Designing a minibinder against a NIPSNAP family protein

The target is a NIPSNAP family containing protein from Flavobacterium.

Target sequence: MITCHLKYVIDPYQLEVFEDYGKRWIKIVNRLGGQHHGYFMPSEGANNIAYALFSFPSFADYENYRKAMFSKDDKECVDAFKLAEDTRCIISYERTFLSPVFE

Starting binder: SKPFTERQFYLRMIAVTDRVYESDLSEGEIEALIRRHFGRGMSDAQVRALARALKKDPFGDEASDVRKALPKELVQ

Structure prediction before any mutation:
Amino acid sequence: MITCHLKYVIDPYQLEVFEDYGKRWIKIVNRLGGQHHGYFMPSEGANNIAYALFSFPSFADYENYRKAMFSKDDKECVDAFKLAEDTRCIISYERTFLSPVFE
Amino acid sequence: SKPFTERQFYLRMIAVTDRVYESDLSEGEIEALIRRHFGRGMSDAQVRALARALKKDPFGDEASDVRKALPKELVQ
């Protein structure tokens, strides 16, 4: 089991667009064999930081996901990337790989 | 006998693949990048095959096939 953690620095004037982006990726990750744990939008504190977490059963499954997410034939992925590119709602992000512990 | 743990192999492969996707590298530059991440653990033939596949399309079918075949030879 591998978990991907994303920390996003977002444009605080584009929070609604980023929420839409997050909802799209939840569906895409779950479709492509992952388990998405959710997007966590700013509430109290910094108004421009969000997080996301999702897991895959193995690195090999994560690799299959990466191939699909960068496919020009996967319209949901293409549209989600285009949403972020056109609106510039994401200023930067950091991707970290974690080993999860579940009960 | 086999040179890499699963974690070492896949994290290094992700880094190489991302760098090729993000940059307009020549096949020779991709070979050098692969050798920098994998060292002597990957043979010259494997480096050349992977670099050729990544140059075509780092997320294409050929690159995917090469990445799927390598763990059998390289992962503990």
């Amino acid at each position: 089991m591998i978990t991907c953690h994303l920390k996003y620095v977002i444009d605080p004037y584009q929070l609604e667009v980023f929420e839409d982006y997050g909802k799209r990726w939840i569906k895409i990750v779950n479709r492509l064999g992952g388990q998405h744990h959710g997007y966590f939008m700013p509430s109290e504190g910094a108004n421009n930081i969000a997080y996301a977490l999702f897991s895959f059963p193995s690195f090999a499954d994560y690799e299959n996901y990466r191939k699909a997410m960068f496919s020009k034939d996967d319209k949901e992925c293409v549209d989600a990337f285009k949403l972020a590119e056109d609106t510039r709602c994401i200023i930067s992000y950091e991707r970290t790989f974690l080993s999860p512990v579940f009960e | 006998s086999k040179p890499f743990t699963e974690r070492q192999f896949y994290l290094r492969m992700i880094a190489v693949t991302d760098r090729v996707y993000e940059s307009d590298l020549s096949e020779g530059e991709i070979e050098a990048l692969i050798r920098r991440h994998f060292g002597r653990g990957m043979s010259d033939a494997q480096v050349r095959a992977l670099a050729r596949a990544l140059k075509k399309d780092p997320f294409g079918d050929e690159a995917s096939d090469v990445r799927k075949a390598l763990p059998k030879e390289l992962v503990q």

All structures and binding effects described here are computed, not measured.

Step 1. What happens when the binder takes L11F and F59H? L11, in its first helix, rests against the target's F59 and F97. The binder's own F59, in a loop, lies against target R66 and F70.

Prediction: Affinity decreases relative to the starting design. F11 keeps the leucine's partners, while H59 touches F70 but loses R66. A smaller, more polar ring may cover this patch less well, though either mutation could contribute.

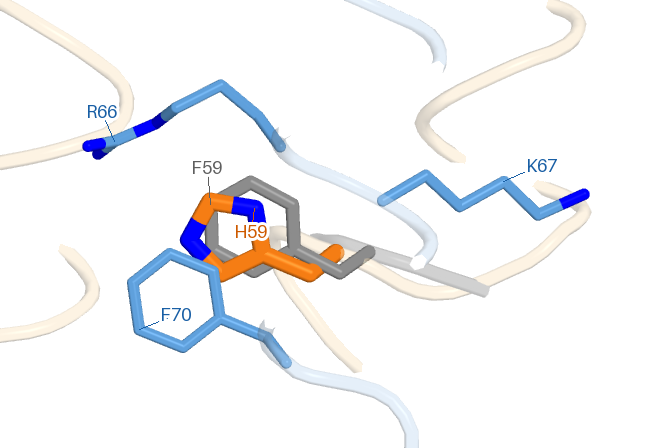
Binder F59H near target R66, K67 and F70, with the old side chain gray, the new one orange and target residues blue, as in all close-ups. Dashes in these pictures mark polar contacts in a single prediction; the description keeps to bonds found in a majority of the models.

Step 2. How does the starting binder respond to F59W and R67A? Its F59 contacts target R66 and F70, and its R67, in the fourth helix, leans on target E63 and forms a salt bridge with it.

Prediction: The pair is computed to be unfavorable, and the binder cannot be placed reliably. Alanine cannot form the salt bridge, and tryptophan may be too bulky for the site.

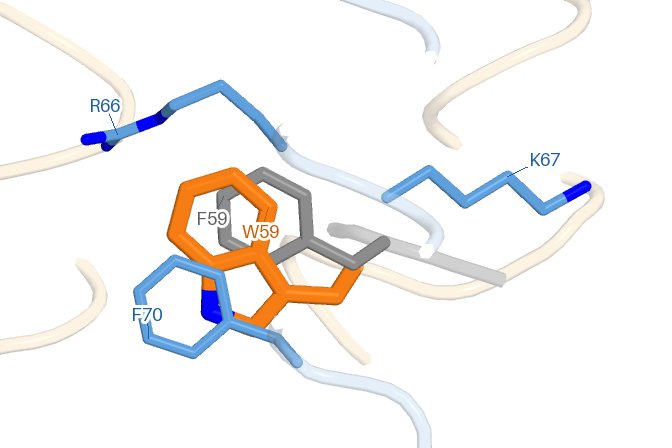
Binder F59W with target R66, K67 and F70.

Step 3. What about F59R with D61Q? Binder F59 sits against target R66 and F70, while binder D61, in the fourth helix, pairs with the charge of target K67.

Prediction: A large loss is predicted, with no dependable model of the complex. The mutations add a positive charge and remove a negative one beside the target's basic R66 and K67, which probably makes a poor electrostatic match.

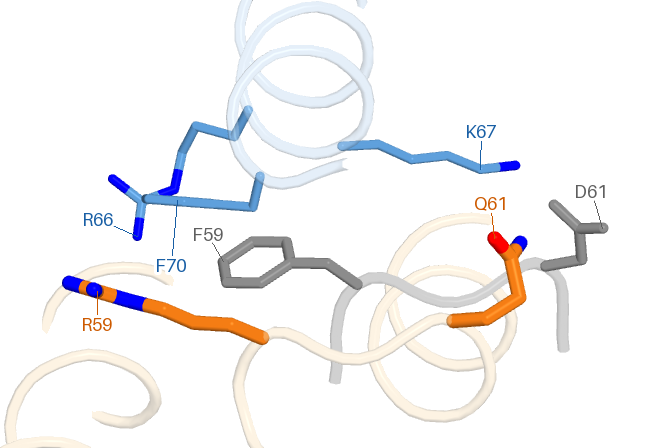
Binder F59R and D61Q with target R66, K67 and F70.

Step 4. What follows from D18N and S64V? In the binder's first helix, D18 makes salt bridges to target R66 and R95. In its fourth, S64 nestles against target K67.

Prediction: Affinity decreases sharply, and the binding position becomes uncertain. Asparagine resembles aspartate in shape but lacks the charge that suits the arginines. Valine, branched and less comfortable in a helix, may add to the cost.

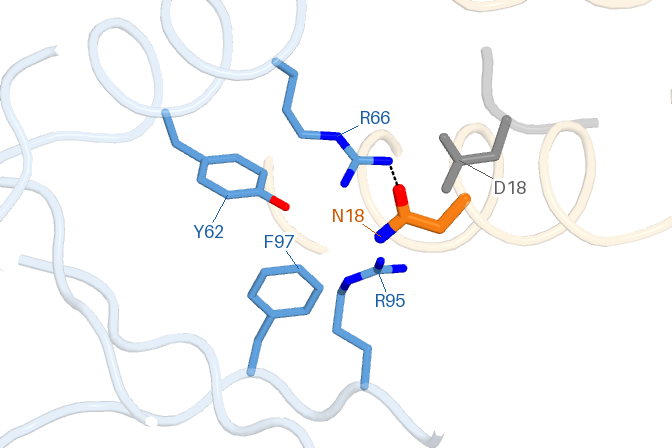
Binder D18N with target Y62, R66, R95 and F97.

Step 5. How do F59M and G60E fare in the binder's loop? F59 meets target R66 and F70, and G60 only grazes target K67.

Prediction: The combination is computed to be strongly unfavorable and yields no trustworthy pose. Methionine lacks a flat aromatic face, and the loop may need glycine's backbone freedom more than an acid near target K67.

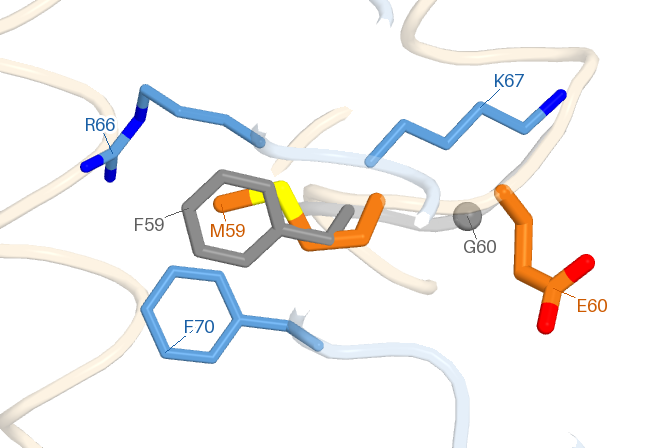
Binder F59M and G60E with target R66, K67 and F70.

Step 6. What if L11F is paired with P71V? Binder L11 touches target F59 and F97, while P71, in the fourth helix, has no lasting contact with the target.

Prediction: Affinity increases, making this the best design so far, and both mutations carry forward. F11 meets the same aromatic partners, V71 stays clear of the target, and binder K68 loses its hydrogen bond to target N64. These contacts do not explain the gain. They leave open which mutation helps, but the result suggests that F59H was the liability in step 1.

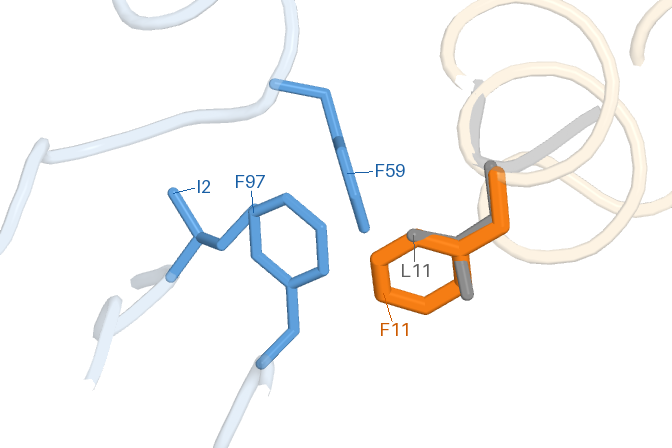
Binder L11F with target I2, F59 and F97.

Step 7. What do E22M and R67H do to this design? Binder E22, in the first helix, brushes target Y93, and binder R67 lies along target E63 in a salt bridge.

Prediction: The result is a large predicted loss, without a reliable placement. Histidine is shorter than arginine and mostly uncharged, so it probably cannot hold the salt bridge. The methionine's share is unknown.

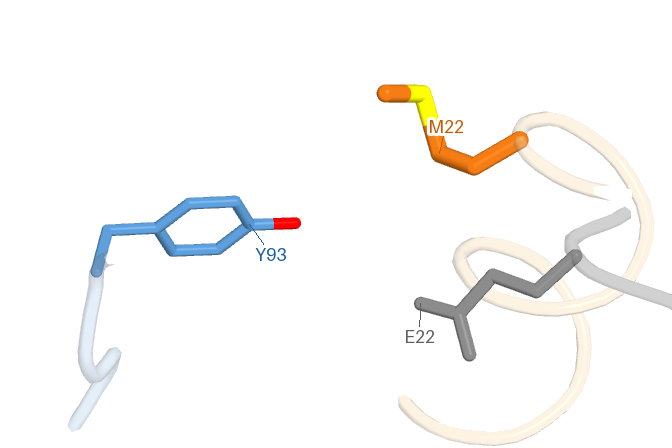
Binder E22M with target Y93.

Step 8. Where do Y10H and D18A lead? Both lie in the binder's first helix, where Y10 presses on target F59 and D18 bridges target R66 and R95.

Prediction: Affinity decreases steeply, and no convincing pose emerges. As in step 4, the acid facing the arginines is gone. Histidine also offers target F59 less nonpolar surface than tyrosine does.

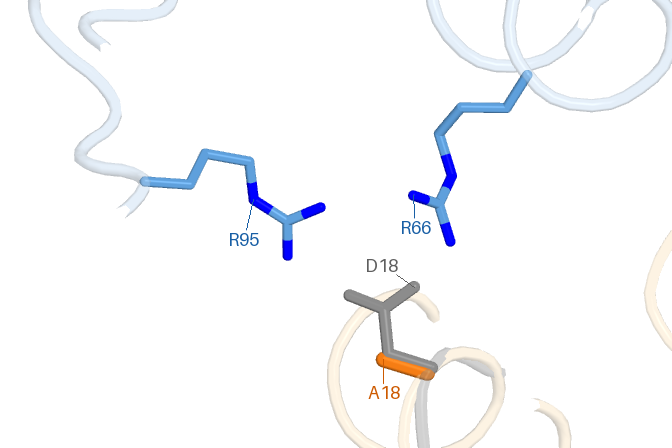
Binder D18A, with the variant overlaid on the earlier design's pose, near target R66 and R95.

Step 9. What comes of T17E and Y21R, further along that helix? Binder T17 scarcely reaches target R66, and binder Y21 rests on target F70.

Prediction: The pair is computed to be favorable, and both mutations join the best design so far. E17 forms a salt bridge with target R66, although it also approaches the like charge of target E63. R21 keeps the contact with F70, which suits an arginine's long chain and flat, charged tip. Elsewhere, binder R7 hydrogen bonds to target S99, Y10 reaches target A60, and I14 meets target R66. The new salt bridge plausibly helps seat the helix, but neither mutation is tested alone.

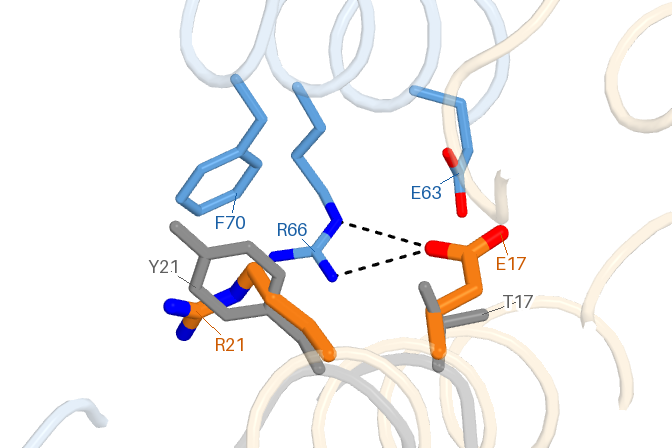
Binder T17E and Y21R with target E63, R66 and F70.

Step 10. How does the binder take Y10I and F11N? Its Y10 now covers target F59, A60 and E63, and its F11 contacts target I2, F59 and F97.

Prediction: A large loss is predicted, and the complex has no well-defined arrangement. Isoleucine lacks tyrosine's reach, and asparagine would put a polar amide against a hydrophobic patch. Either could loosen the helix's hold.

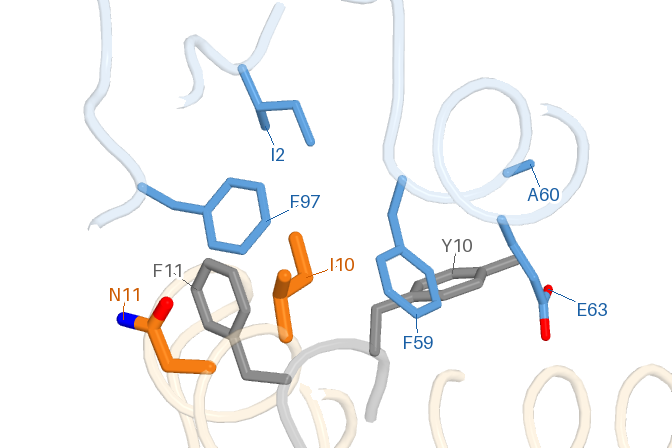
Binder Y10I and F11N with target I2, F59, A60, E63 and F97.

Step 11. What is the effect of E6K and F59I? Binder E6, early in the first helix, touches target F59. The binder's F59 lies against target R66, K67 and F70.

Prediction: Affinity decreases greatly, with no credible pose. Isoleucine is hydrophobic but may not fit where the flat ring did. The charge reversal at binder position 6 could also matter.

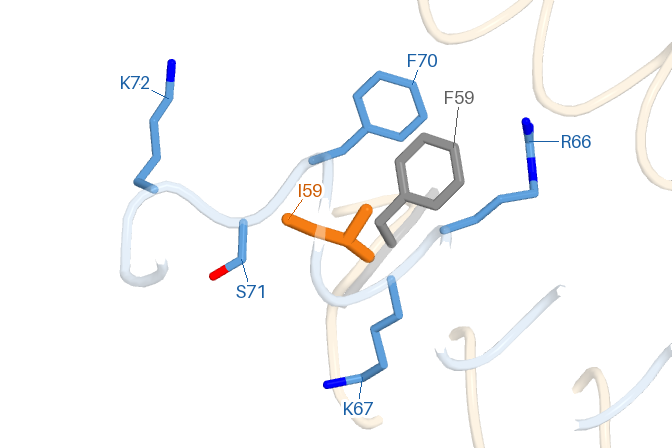
Binder F59I, with the variant overlaid on the earlier design's pose, near target R66, K67, F70, S71 and K72.

Step 12. What happens with R21L and G60Y? Binder R21 leans on target F70, and the loop's G60 makes glancing contact with target K67.

Prediction: This is computed to be strongly unfavorable, leaving the binder's position unresolved. Leucine may reach F70 less well than arginine or tyrosine. As in step 5, replacing glycine may also strain the loop.

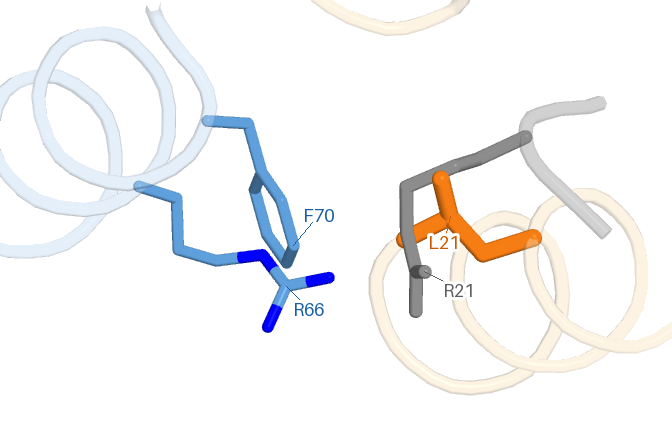
Binder R21L with target R66 and F70.

Step 13. How do F11L and E17S compare with the best design so far? Binder F11 touches target I2, F59 and F97, and binder E17 pairs with target R66 while sitting close to target E63.

Prediction: Affinity decreases. L11 keeps F59 and F97 but misses I2, and S17 hardly reaches R66. Binder R67 gains packing against target E63, but binder E6, I14 and F59 lose their contacts with target F59, R66 and K67, respectively. The missing salt bridge and looser packing are both plausible causes.

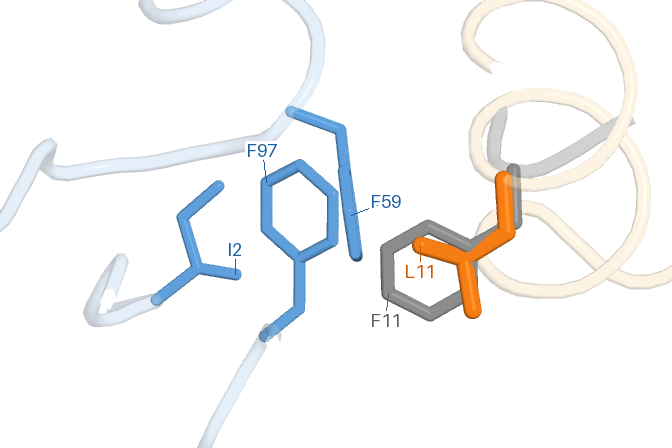
Binder F11L with target I2, F59 and F97.

Step 14. What about E17Y with R67E? Binder E17 forms a salt bridge with target R66, near target E63, and binder R67 forms one with E63 itself.

Prediction: The predicted loss is large, and the pose cannot be trusted. Neither salt bridge can survive these mutations, and the new glutamate would likely repel target E63.

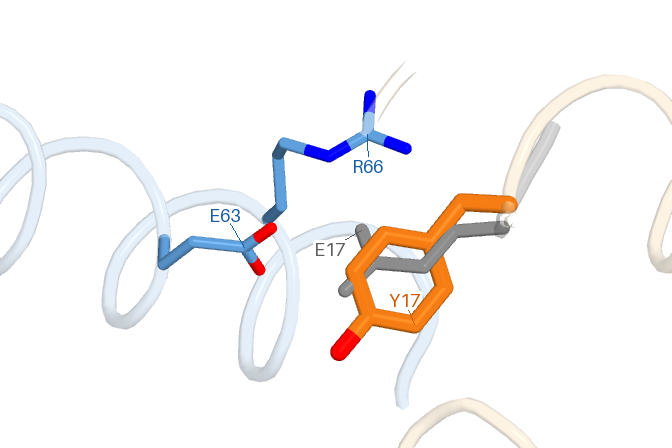
Binder E17Y, with the variant overlaid on the earlier design's pose, near target E63 and R66.

Step 15. What do F11P and V71A bring? Binder F11 sits against target I2, F59 and F97, while binder V71 makes no persistent target contact.

Prediction: Affinity increases, and both mutations are kept in the best design so far. P11 still touches target F59 and F97, though not I2. A71 remains off the interface, and binder E6 and R7 no longer pack against target F59. The contacts offer no explanation for the gain. Proline usually disrupts a helix, so a change in the binder's shape is possible, but the alanine could equally be responsible.

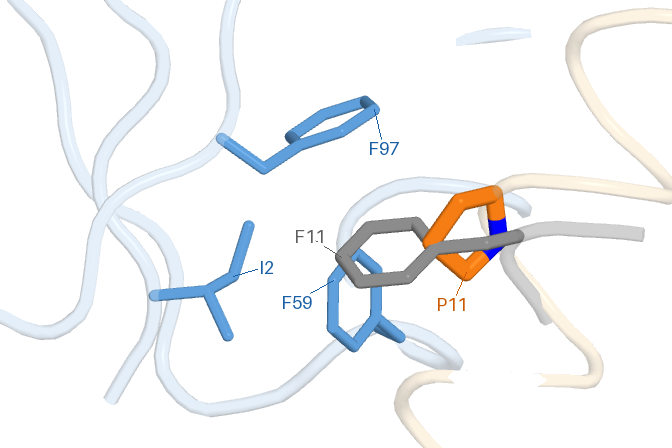
Binder F11P with target I2, F59 and F97.

Step 16. How does this design respond to I14L and K68N? Binder I14, midway along the first helix, fits against target Y62, R66 and F97. Binder K68, in the fourth, just skims target N64.

Prediction: The pair is computed to be strongly unfavorable. L14 keeps the same partners, and N68 has no stable target contact. So small a change in contacts does not account for the loss. Isoleucine's branching may fit better, or asparagine may weaken the fourth helix.

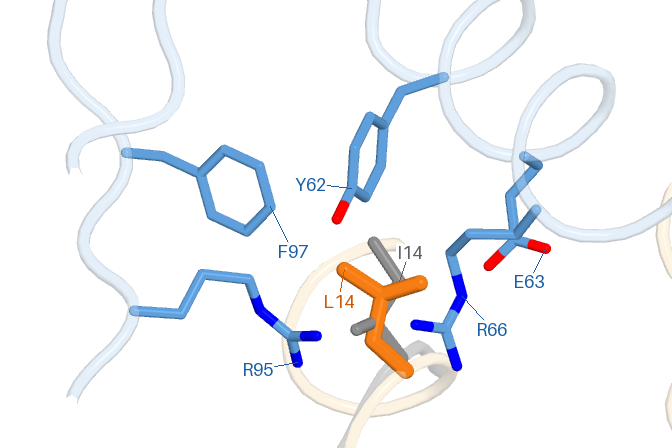
Binder I14L with target Y62, E63, R66, R95 and F97.

Step 17. What if P11L and E17T restore the starting residues at these positions? Binder P11 contacts target F59 and F97, and binder E17 pairs with target R66 beside target E63.

Prediction: Affinity decreases substantially. L11 has the proline's partners and binder R7 regains its contact with target F59, but T17 only grazes R66. Together with step 13, this points to the value of the salt bridge, although both steps also put leucine at position 11.

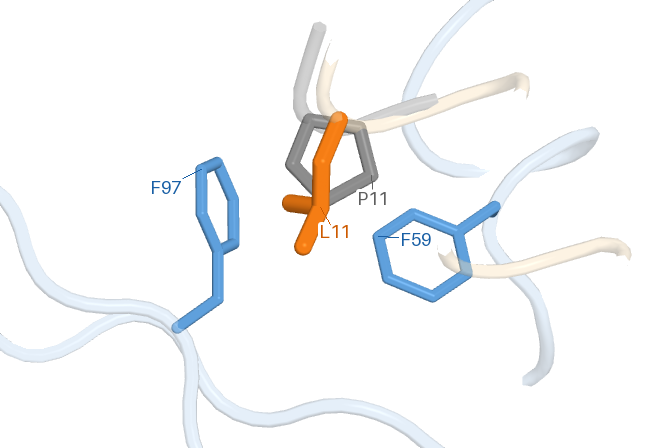
Binder P11L with target F59 and F97.

Step 18. What results from Y10F and E22N? Binder Y10 lies across target F59, A60 and E63, and binder E22 lightly touches target Y93.

Prediction: A loss is predicted. F10 keeps the tyrosine's partners, while N22 makes no consistent target contact. The missing hydroxyl or the missing charge may matter, but the contacts do not settle it.

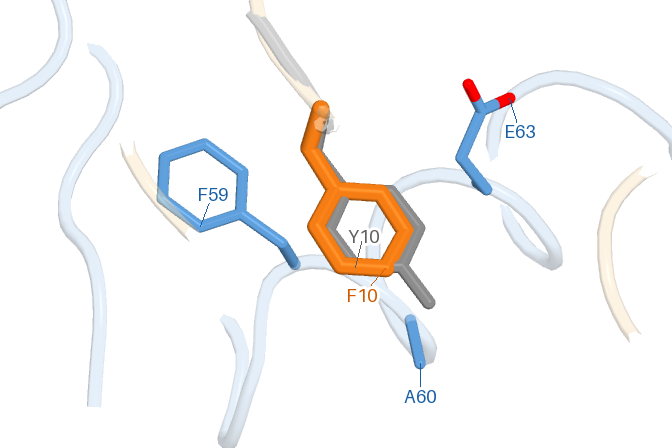
Binder Y10F with target F59, A60 and E63.

The best design overall comes from step 15 and differs from the start by L11P, T17E, Y21R and P71A. Its predicted affinity is much higher, and its interface is modelled with confidence.

Final binder: SKPFTERQFYPRMIAVEDRVRESDLSEGEIEALIRRHFGRGMSDAQVRALARALKKDPFGDEASDVRKALAKELVQ

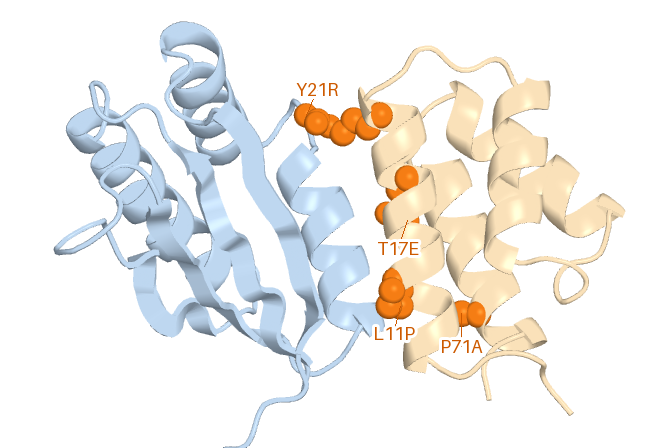
The final complex, with the target pale blue, the binder pale orange and the side chains that differ from the start shown as orange spheres.

The predictions favor a binder whose first helix covers the target's aromatic residues. Because mutations came in pairs, the preference at any one position is an inference. Binder Y10 lies on target F59, A60 and E63, and I14 fits against target Y62, R66 and F97. Position 11 appears to need a nonpolar side chain against target F59 and F97, with proline in the best design. Position 21 suits a large residue such as arginine against target F70, and binder R7 adds a hydrogen bond to target S99.

They also favor matching the target's charges: binder E17 and D18 for target R66, D18 also for target R95, binder D61 for target K67, and binder R67 for target E63. In the binder's loop, they favor phenylalanine at 59, against target R66, K67 and F70, followed by glycine at 60.

The changes to avoid are neutralizing or reversing those charges, replacing binder F59 or G60, and making position 11 polar. Even conservative mutations such as I14L and Y10F deserve caution, since each accompanies a predicted loss while keeping its contacts.